Reshaping a nanobody against a Belnapia lipoprotein domain

The starting design was a 126-residue nanobody modelled against the strands of an ABC-type transport auxiliary lipoprotein component domain-containing protein from Belnapia. All structures and outcomes here came from computation, and none was measured.

Target sequence: MIDRRMLLAGLVLAGCASAEPELYRMVAVPGAARSGAPGLIELRRVGVPAYLDRSQIIRAVADSRLVTLGARWGEPFSDMLTRVLAEDLMLRLPGTTVFTETGALRGEAGLILETEIQRFEAGPGPAVTLLAQLALRPPGGATRAARVLRFETPLAEPGLPALVQAMSATLGQLADAVAALAAGR

Starting nanobody, numbered sequentially along the chain: QVQLVESGGGLVQAGDSLRLSCAASGRTSSFNFMGWFRQALGKEREFVAVIIWINGFTYYTDSVKGRFTISRDNAKNTVYLQMNSLKPEDTAVYYCARGEVDEGSPVLSVSGYAYWGQGTQVTVSS

Here is the predicted structure of the unmutated complex.
């Protein structure tokens, strides 16, 4: 009689959920170093459109058709992009600290970076497309520079690892453009 | 090729409003931005406002924020600049401009824009 409660607990544990989805993250990639940027840059949270504001990794299969790929990002997409872009920028801007609004560190930033993603996915062809806007401004001041950017990165091969690697490389191209602006004023 | 034709300029008094129009014709890319620049006598052409085609996002120079509004009518291929609370310092030739998105198109400077209208005069008397 008492052993039935133990058996039910064992059955619950043995009846674990189906296989967990694969988790991916983007990673920072090296790029050309530049000098002349301010010592401290604030990176505002990267804005993303609603169709990218999800945990499922997607691709386009036609101009107006998206599919999920059965895997997930390991963190909210906007938070991941913000963290990886900050890391990419610090790799390109030796002597600059890039901080985000969620960090514990505060300082008087020399520039504020604002980034808005409009498109960032693979497909329909064998490439990742990134379409983004960026703006740099001094704290409390007018926008000093703004850019609209479009990058395409070929997929090295089919599959999620190559897709995620291409997305990381493409975000690195955005970071190259941001670093050039921050260094050139 | 793209052709841009401005209209709506004129002489007004301080505090008045004007609406500039810029009709675009010719083949267009789906990735573009359109803006307004102005040139006062003896000065260089300066950025006023821009609208980004794909998402409608806008930038303004500080001196016009809250007074000027840029907008677009996609069906007419036309960009507008609504200019409210006009000041004598807004007196200039106003130019419509269009740029194509590439790997780092500057939207706040003349160098980002490949196509330009002929200009329309706006004169604001005190």
């Amino acid at each position: 009689m008492i052993d039935r409660r133990m058996l039910l607990a064992g059955l619950v544990l043995a009846g674990c959920a189906s296989a967990e989805p694969e988790l991916y993250r983007m990673v920072a990639v090296p790029g050309a170093a530049r000098s002349g940027a301010p010592g401290l840059i604030e990176l505002r949270r990267v804005g993303v459109p609603a169709y990218l504001d999800r945990s499922q990794i997607i691709r386009a299969v036609a101009d107006s058709r998206l599919v999920t790929l059965g895997a997930r990002w390991g963190e909210p997409f906007s938070d991941m992009l913000t963290r990886v872009l900050a890391e990419d920028l610090m790799l390109r801007l030796p002597g600059t600290t890039v901080f985000t609004e969620t960090g514990a560190l505060r300082g008087e930033a020399g520039l504020i970076l604002e980034t808005e993603i409009q498109r960032f996915e693979a497909g329909p062809g064998p490439a990742v497309t990134l379409l983004a806007q960026l703006a740099l401004r001094p704290p409390g001041g007018a926008t000093r520079a703004a850019r609209v950017l479009r990058f395409e990165t070929p997929l090295a091969e089919p599959g999620l690892p190559a897709l995620v690697q291409a997305m990381s490389a493409t975000l690195g191209q955005l970071a190259d453009a941001v670093a050039a602006l921050a260094a050139g004023r | 090729q793209v052709q841009l034709v401005e209209s709506g300029g004129g002489l007004v008094q301080a505090g008045d409003s004007l609406r500039l129009s810029c009709a675009a014709s010719g083949r267009t890319s789906s990735f573009n931005f359109m803006g307004w620049f102005r040139q006062a006598l003896g000065k260089e052409r300066e950025f006023v406002a821009v609208i980004i085609w794909i998402n409608g996002f806008t930038y303004y120079t500080d001196s016009v924020k809250g007074r000027f509004t840029i907008s677009r009518d996609n069906a007419k291929n036309t960009v507008y600049l609504q200019m409210n609370s006009l000041k004598p310092e807004d007196t200039a030739v106003y130019y419509c401009a269009r740029g194509e998105v590439d790997e780092g198109s500057p939207v706040l400077s003349v160098s980002g824009y490949a196509y330009w209208g002929q200009g329309t005069q706006v004169t604001v008397s005190s």

The binder's CDR3 lay alongside a target strand, with D102, S105 and V107 making backbone hydrogen bonds to the target's R150, V148 and A146. CDR1 and CDR2 covered a neighbouring patch around the target's Q118, L131 and Q133. This design was the first baseline. Throughout, substitutions refer to the binder and their contact partners to the target.

The L108V variant was predicted to bind much less tightly than the baseline. Leucine, in CDR3, had packed against A145 and A146, and with valine the binder could not be placed reliably. The shorter side chain may have been unable to reach these small alanines.

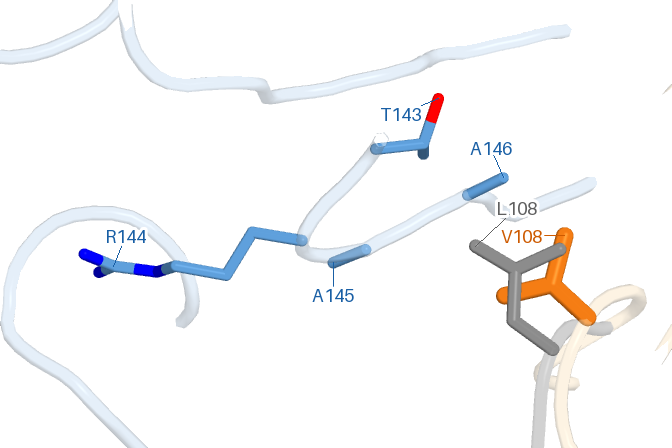
L108V near the target's A145 and A146, with the old side chain gray, the new one orange and target residues blue. The close-ups each come from a single predicted structure, whose polar contacts are dashed; the text goes by what most predictions agree on, which may be fewer bonds.

I54Y left the binder about equally good in the model. Tyrosine met Q118 and L131 just as isoleucine had, although the binder's I52 lost contact with Q133. This CDR2 position appeared to have room for a ring but to gain nothing from it.

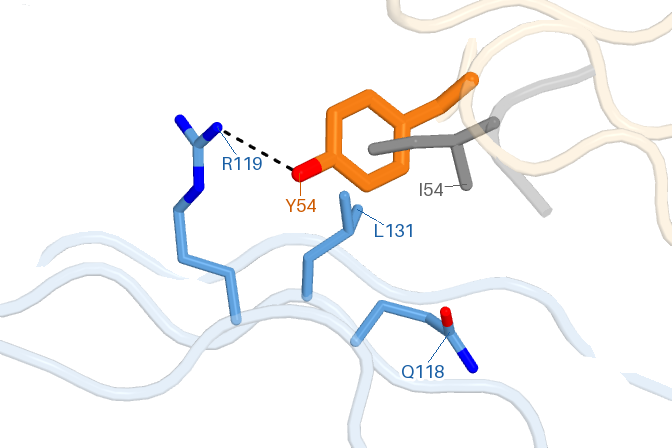
I54Y with the target's Q118, R119 and L131.

Following D102G+E103L, the binder was expected to bind less tightly. D102 had bonded to the backbone of R150 and E103 had rested on F151, but the variant's position was uncertain. Glycine may have loosened the loop, though the two effects could not be separated.

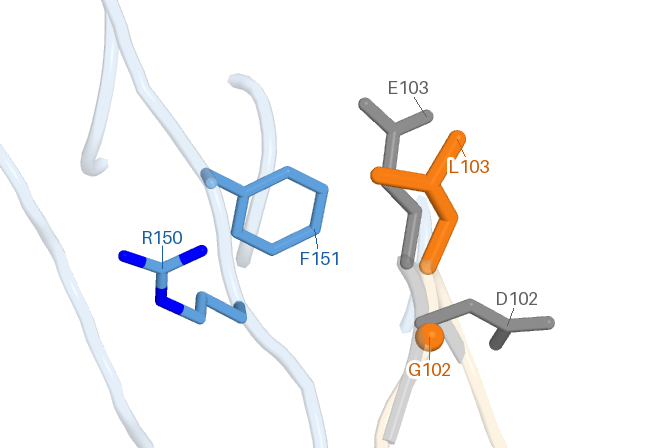
D102G+E103L with the target's R150 and F151.

The P106D variant was predicted to bind more tightly than the baseline. Proline had only packed against R147, whereas aspartate also formed a salt bridge with it. Pairing opposite charges apparently outweighed the packing lost by the binder's F31, I52 and I54 on R150, V148 and L131, respectively. This variant became the baseline.

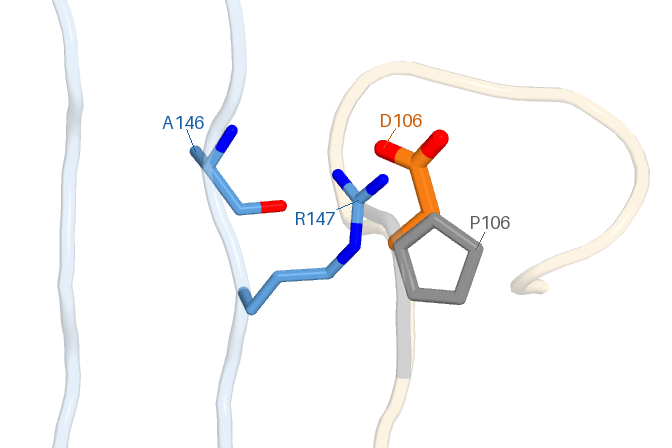
P106D with the target's A146 and R147.

S105Y made for a much weaker binder in the model. The backbone hydrogen bond to V148 survived, so the contacts did not explain the drop. A bulky ring may have been hard to accommodate in this part of CDR3.

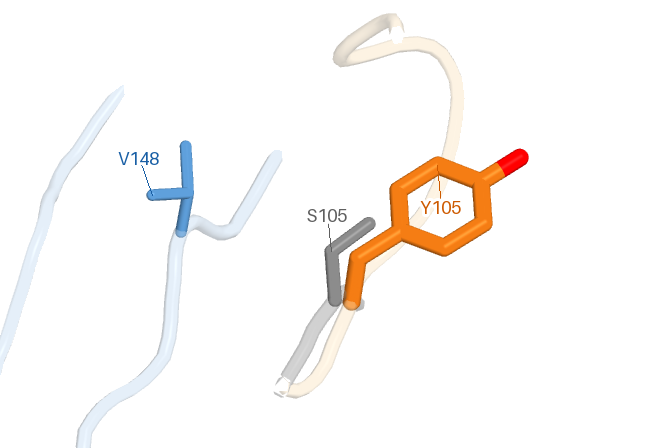
S105Y with the target's V148.

Following S105V, predicted binding was about as tight as the baseline's. Valine kept the same backbone bond, suggesting that compact size mattered more here than serine's hydroxyl. Serine was retained.

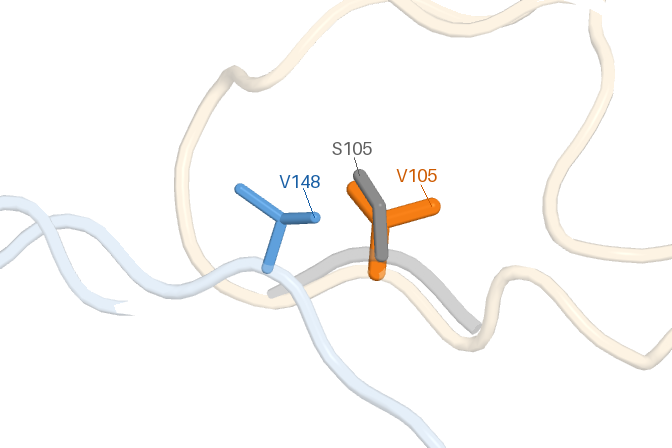
S105V with the target's V148.

The E103K+G104D variant was expected to bind more tightly than the baseline. E103 had only grazed R150, while lysine made a backbone hydrogen bond with it. G104 had brushed V148 and L149, while aspartate packed on L149 and gave R147 another salt bridge. Either change could have helped, and both were carried into the new baseline.

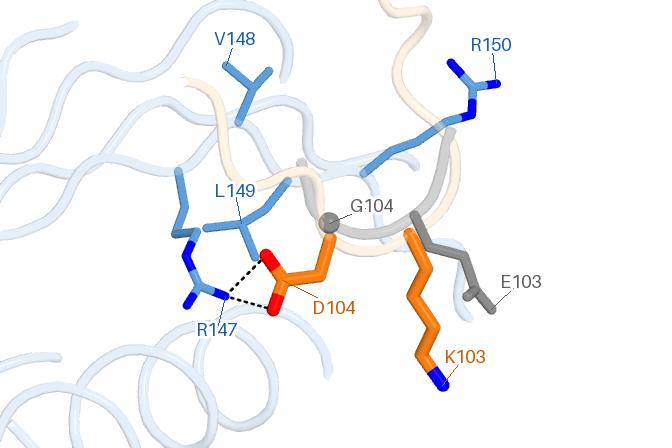
E103K+G104D with the target's R147, V148, L149 and R150.

I54Y+L108V left the binder far weaker by prediction. Tyrosine preserved the packing on Q118, but valine lost A145 and scarcely reached A146. The earlier single substitutions pointed to L108V as the likelier cause.

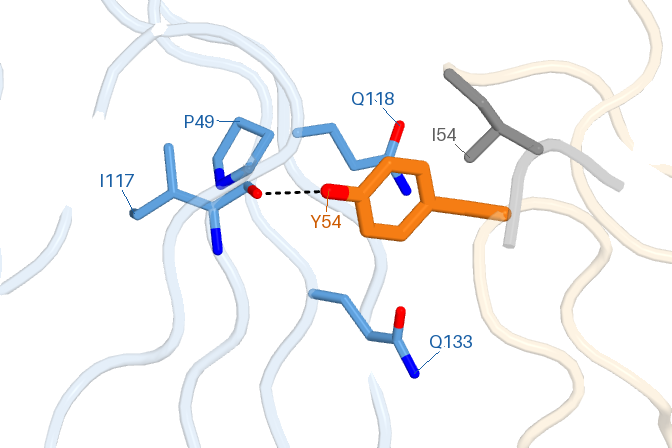
I54Y with the target's P49, I117, Q118 and Q133.

Following V107T, the binder was predicted to bind much less tightly. Valine had bonded to the backbone of A146 and packed on A146 and V148, and the threonine variant found no dependable placement. Threonine has nearly the same shape but swaps a methyl for a hydroxyl, which probably suited these nonpolar neighbours poorly.

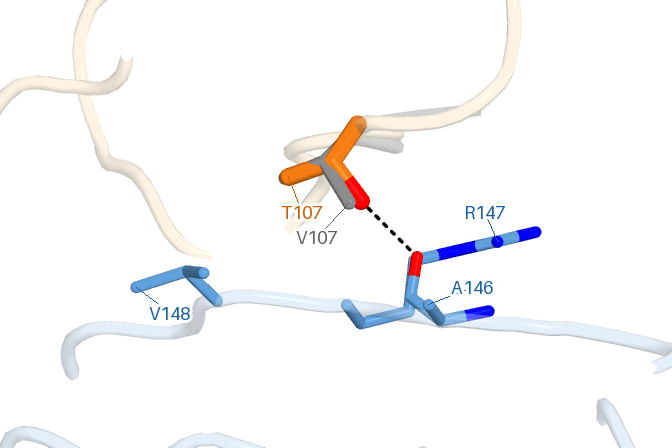
V107T with the target's A146, R147 and V148.

The D102R variant was computed to bind more tightly than the baseline. Both the old and new residues made only glancing contact with R150, so the contacts offered no explanation, and charge alone would have argued against placing one arginine near another. D102R joined the baseline.

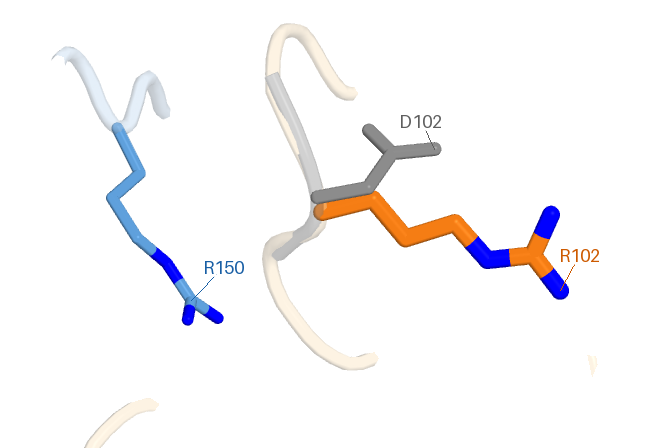
D102R with the target's R150.

I54M left the binder's predicted strength about unchanged. Methionine packed on Q118 as isoleucine had, and the binder's D62 picked up a contact with A142. Position 54 again looked tolerant, and isoleucine stayed.

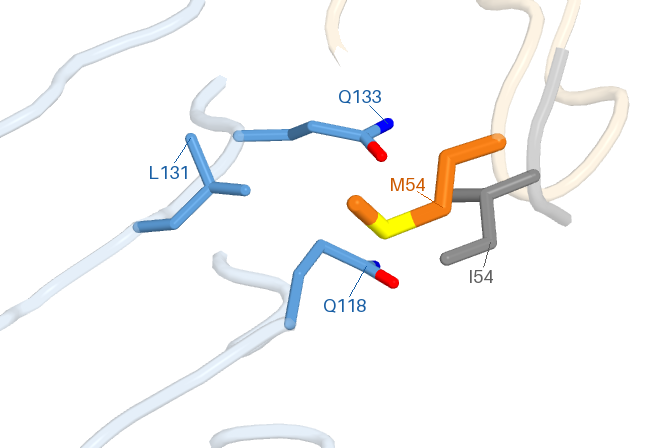
I54M with the target's Q118, L131 and Q133.

Following D106R, the binder was expected to bind far less tightly. Arginine still packed on R147, but the salt bridge gave way to adjacent positive charges. New packing by the binder's D62 on A142 and S105 on V148 did not compensate. This reversal supported charge pairing as the reason aspartate had helped.

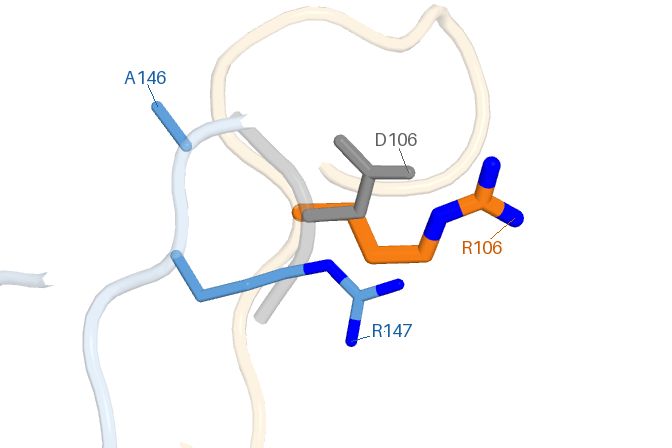
D106R with the target's A146 and R147.

The N55S+V101W variant was predicted to bind much less tightly than the baseline. N55 had hydrogen-bonded to Q133 and V101 had packed on V148 and L149, and the variant could not be positioned with confidence. Serine may have been too short, tryptophan too large, or both.

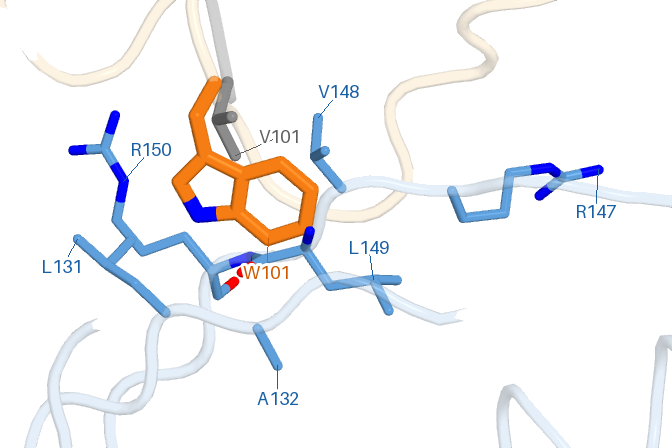
V101W, laid onto the earlier design's pose, with the target's L131, R147, V148, L149 and R150.

D104E gave an about equally good binder in the model. Glutamate kept the salt bridge to R147 and the packing on R147 and L149, while the binder's I52 regained V148. Either acid seemed to serve, and aspartate was kept.

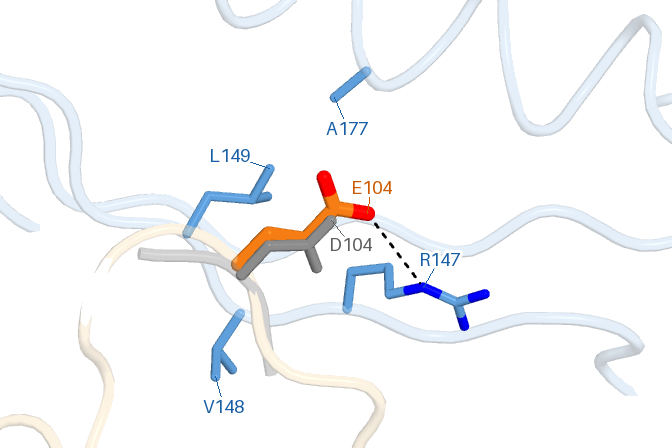
D104E with the target's R147, V148, L149 and A177.

Following D104Y, predicted binding was much weaker. Tyrosine packed on L149, F151 and A177 but gave up R147 altogether. The added nonpolar contact was apparently a poor trade for the salt bridge.

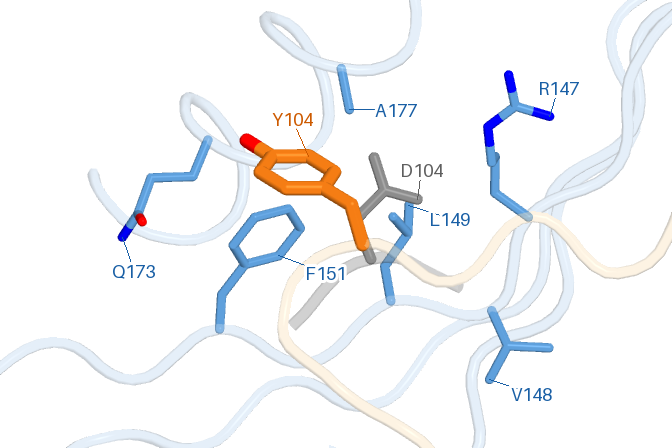
D104Y with the target's R147, L149, F151 and A177.

The Y59L+D106E variant was expected to bind far less tightly than the baseline. In CDR2, Y59 had covered A135, T143 and A146, whereas leucine only skimmed A146, and the binder's F57 also lost its contact with E116. Glutamate kept the R147 salt bridge, making the missing ring the stronger suspect, though neither substitution was tried alone.

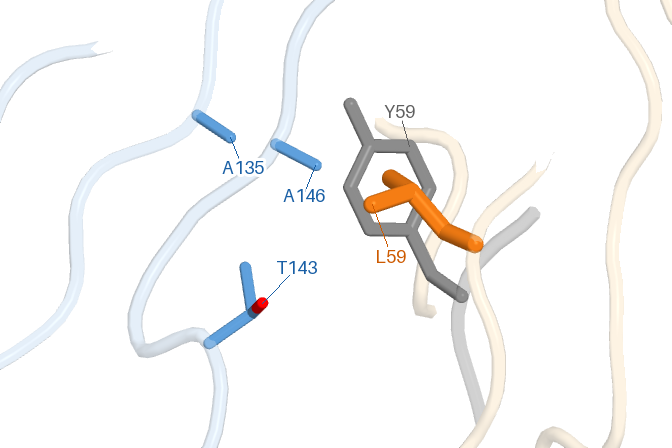
Y59L with the target's A135, T143 and A146.

R102Y+D104G left the binder much weaker by prediction. Tyrosine, like arginine, hardly met R150, while glycine gave up the R147 salt bridge and only brushed V148 and L149. The binder's F31 gained packing on R119. The result fitted a need for an acid at 104, but R102Y may have contributed.

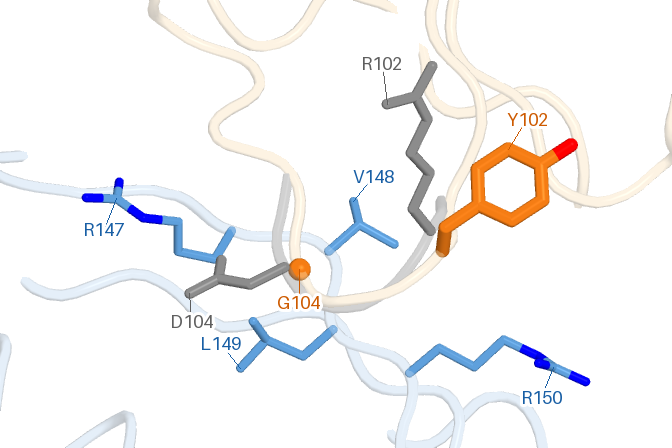
R102Y+D104G with the target's R147, V148, L149 and R150.

Following F57L+L108K, the binder was predicted to bind much less tightly. Leucine at 57 still packed on E116. Lysine at 108 kept A146 and hydrogen-bonded to the backbone of T143, but lost A145. That loss echoed L108V, although removing the ring at 57 could also have mattered.

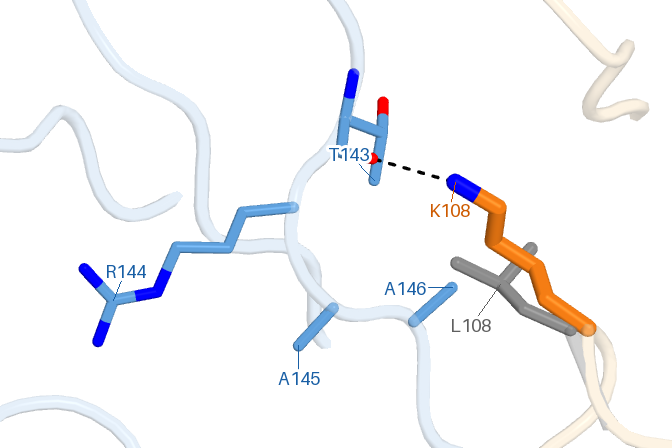
L108K with the target's T143, R144, A145 and A146.

The best design overall carried D102R+E103K+G104D+P106D, all in CDR3. It was predicted to bind far more tightly than the starting design, with moderate confidence in the modelled interface.

Final nanobody: QVQLVESGGGLVQAGDSLRLSCAASGRTSSFNFMGWFRQALGKEREFVAVIIWINGFTYYTDSVKGRFTISRDNAKNTVYLQMNSLKPEDTAVYYCARGEVRKDSDVLSVSGYAYWGQGTQVTVSS

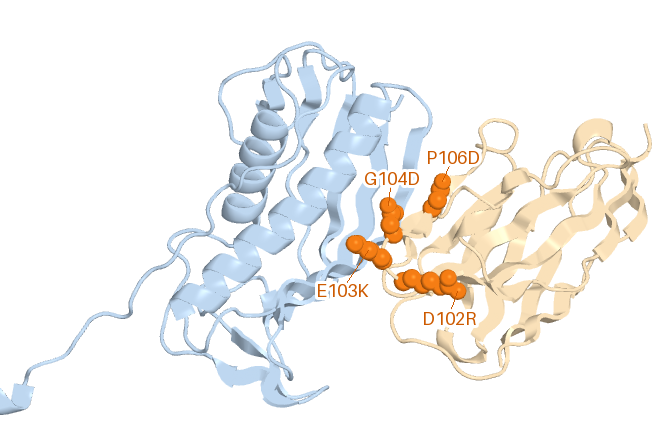
The final complex, with the target pale blue, the binder pale orange and the side chains that differ from the start as orange spheres.

Taken together, the predictions favored a CDR3 that paired its backbone with the target strand from A146 to R150 and offered negative charge to R147. That meant aspartate at binder position 106 and either acid at 104. They also favored nonpolar packing by valine at 107 and leucine at 108, and a compact residue at 105. Arginine was preferred at 102 for reasons the contacts did not reveal, while lysine at 103 was never assessed apart from G104D.

The binder's F31, N55, F57, Y59 and V101 supplied much of the remaining interface, with Y59 spreading an aromatic ring over small target residues, but none was varied alone. Position 54 accepted isoleucine, methionine or tyrosine. The predictions argued against a positive charge at 106, losing the acid at 104, a bulky ring at 105, a hydroxyl at 107 and a shorter side chain at 108.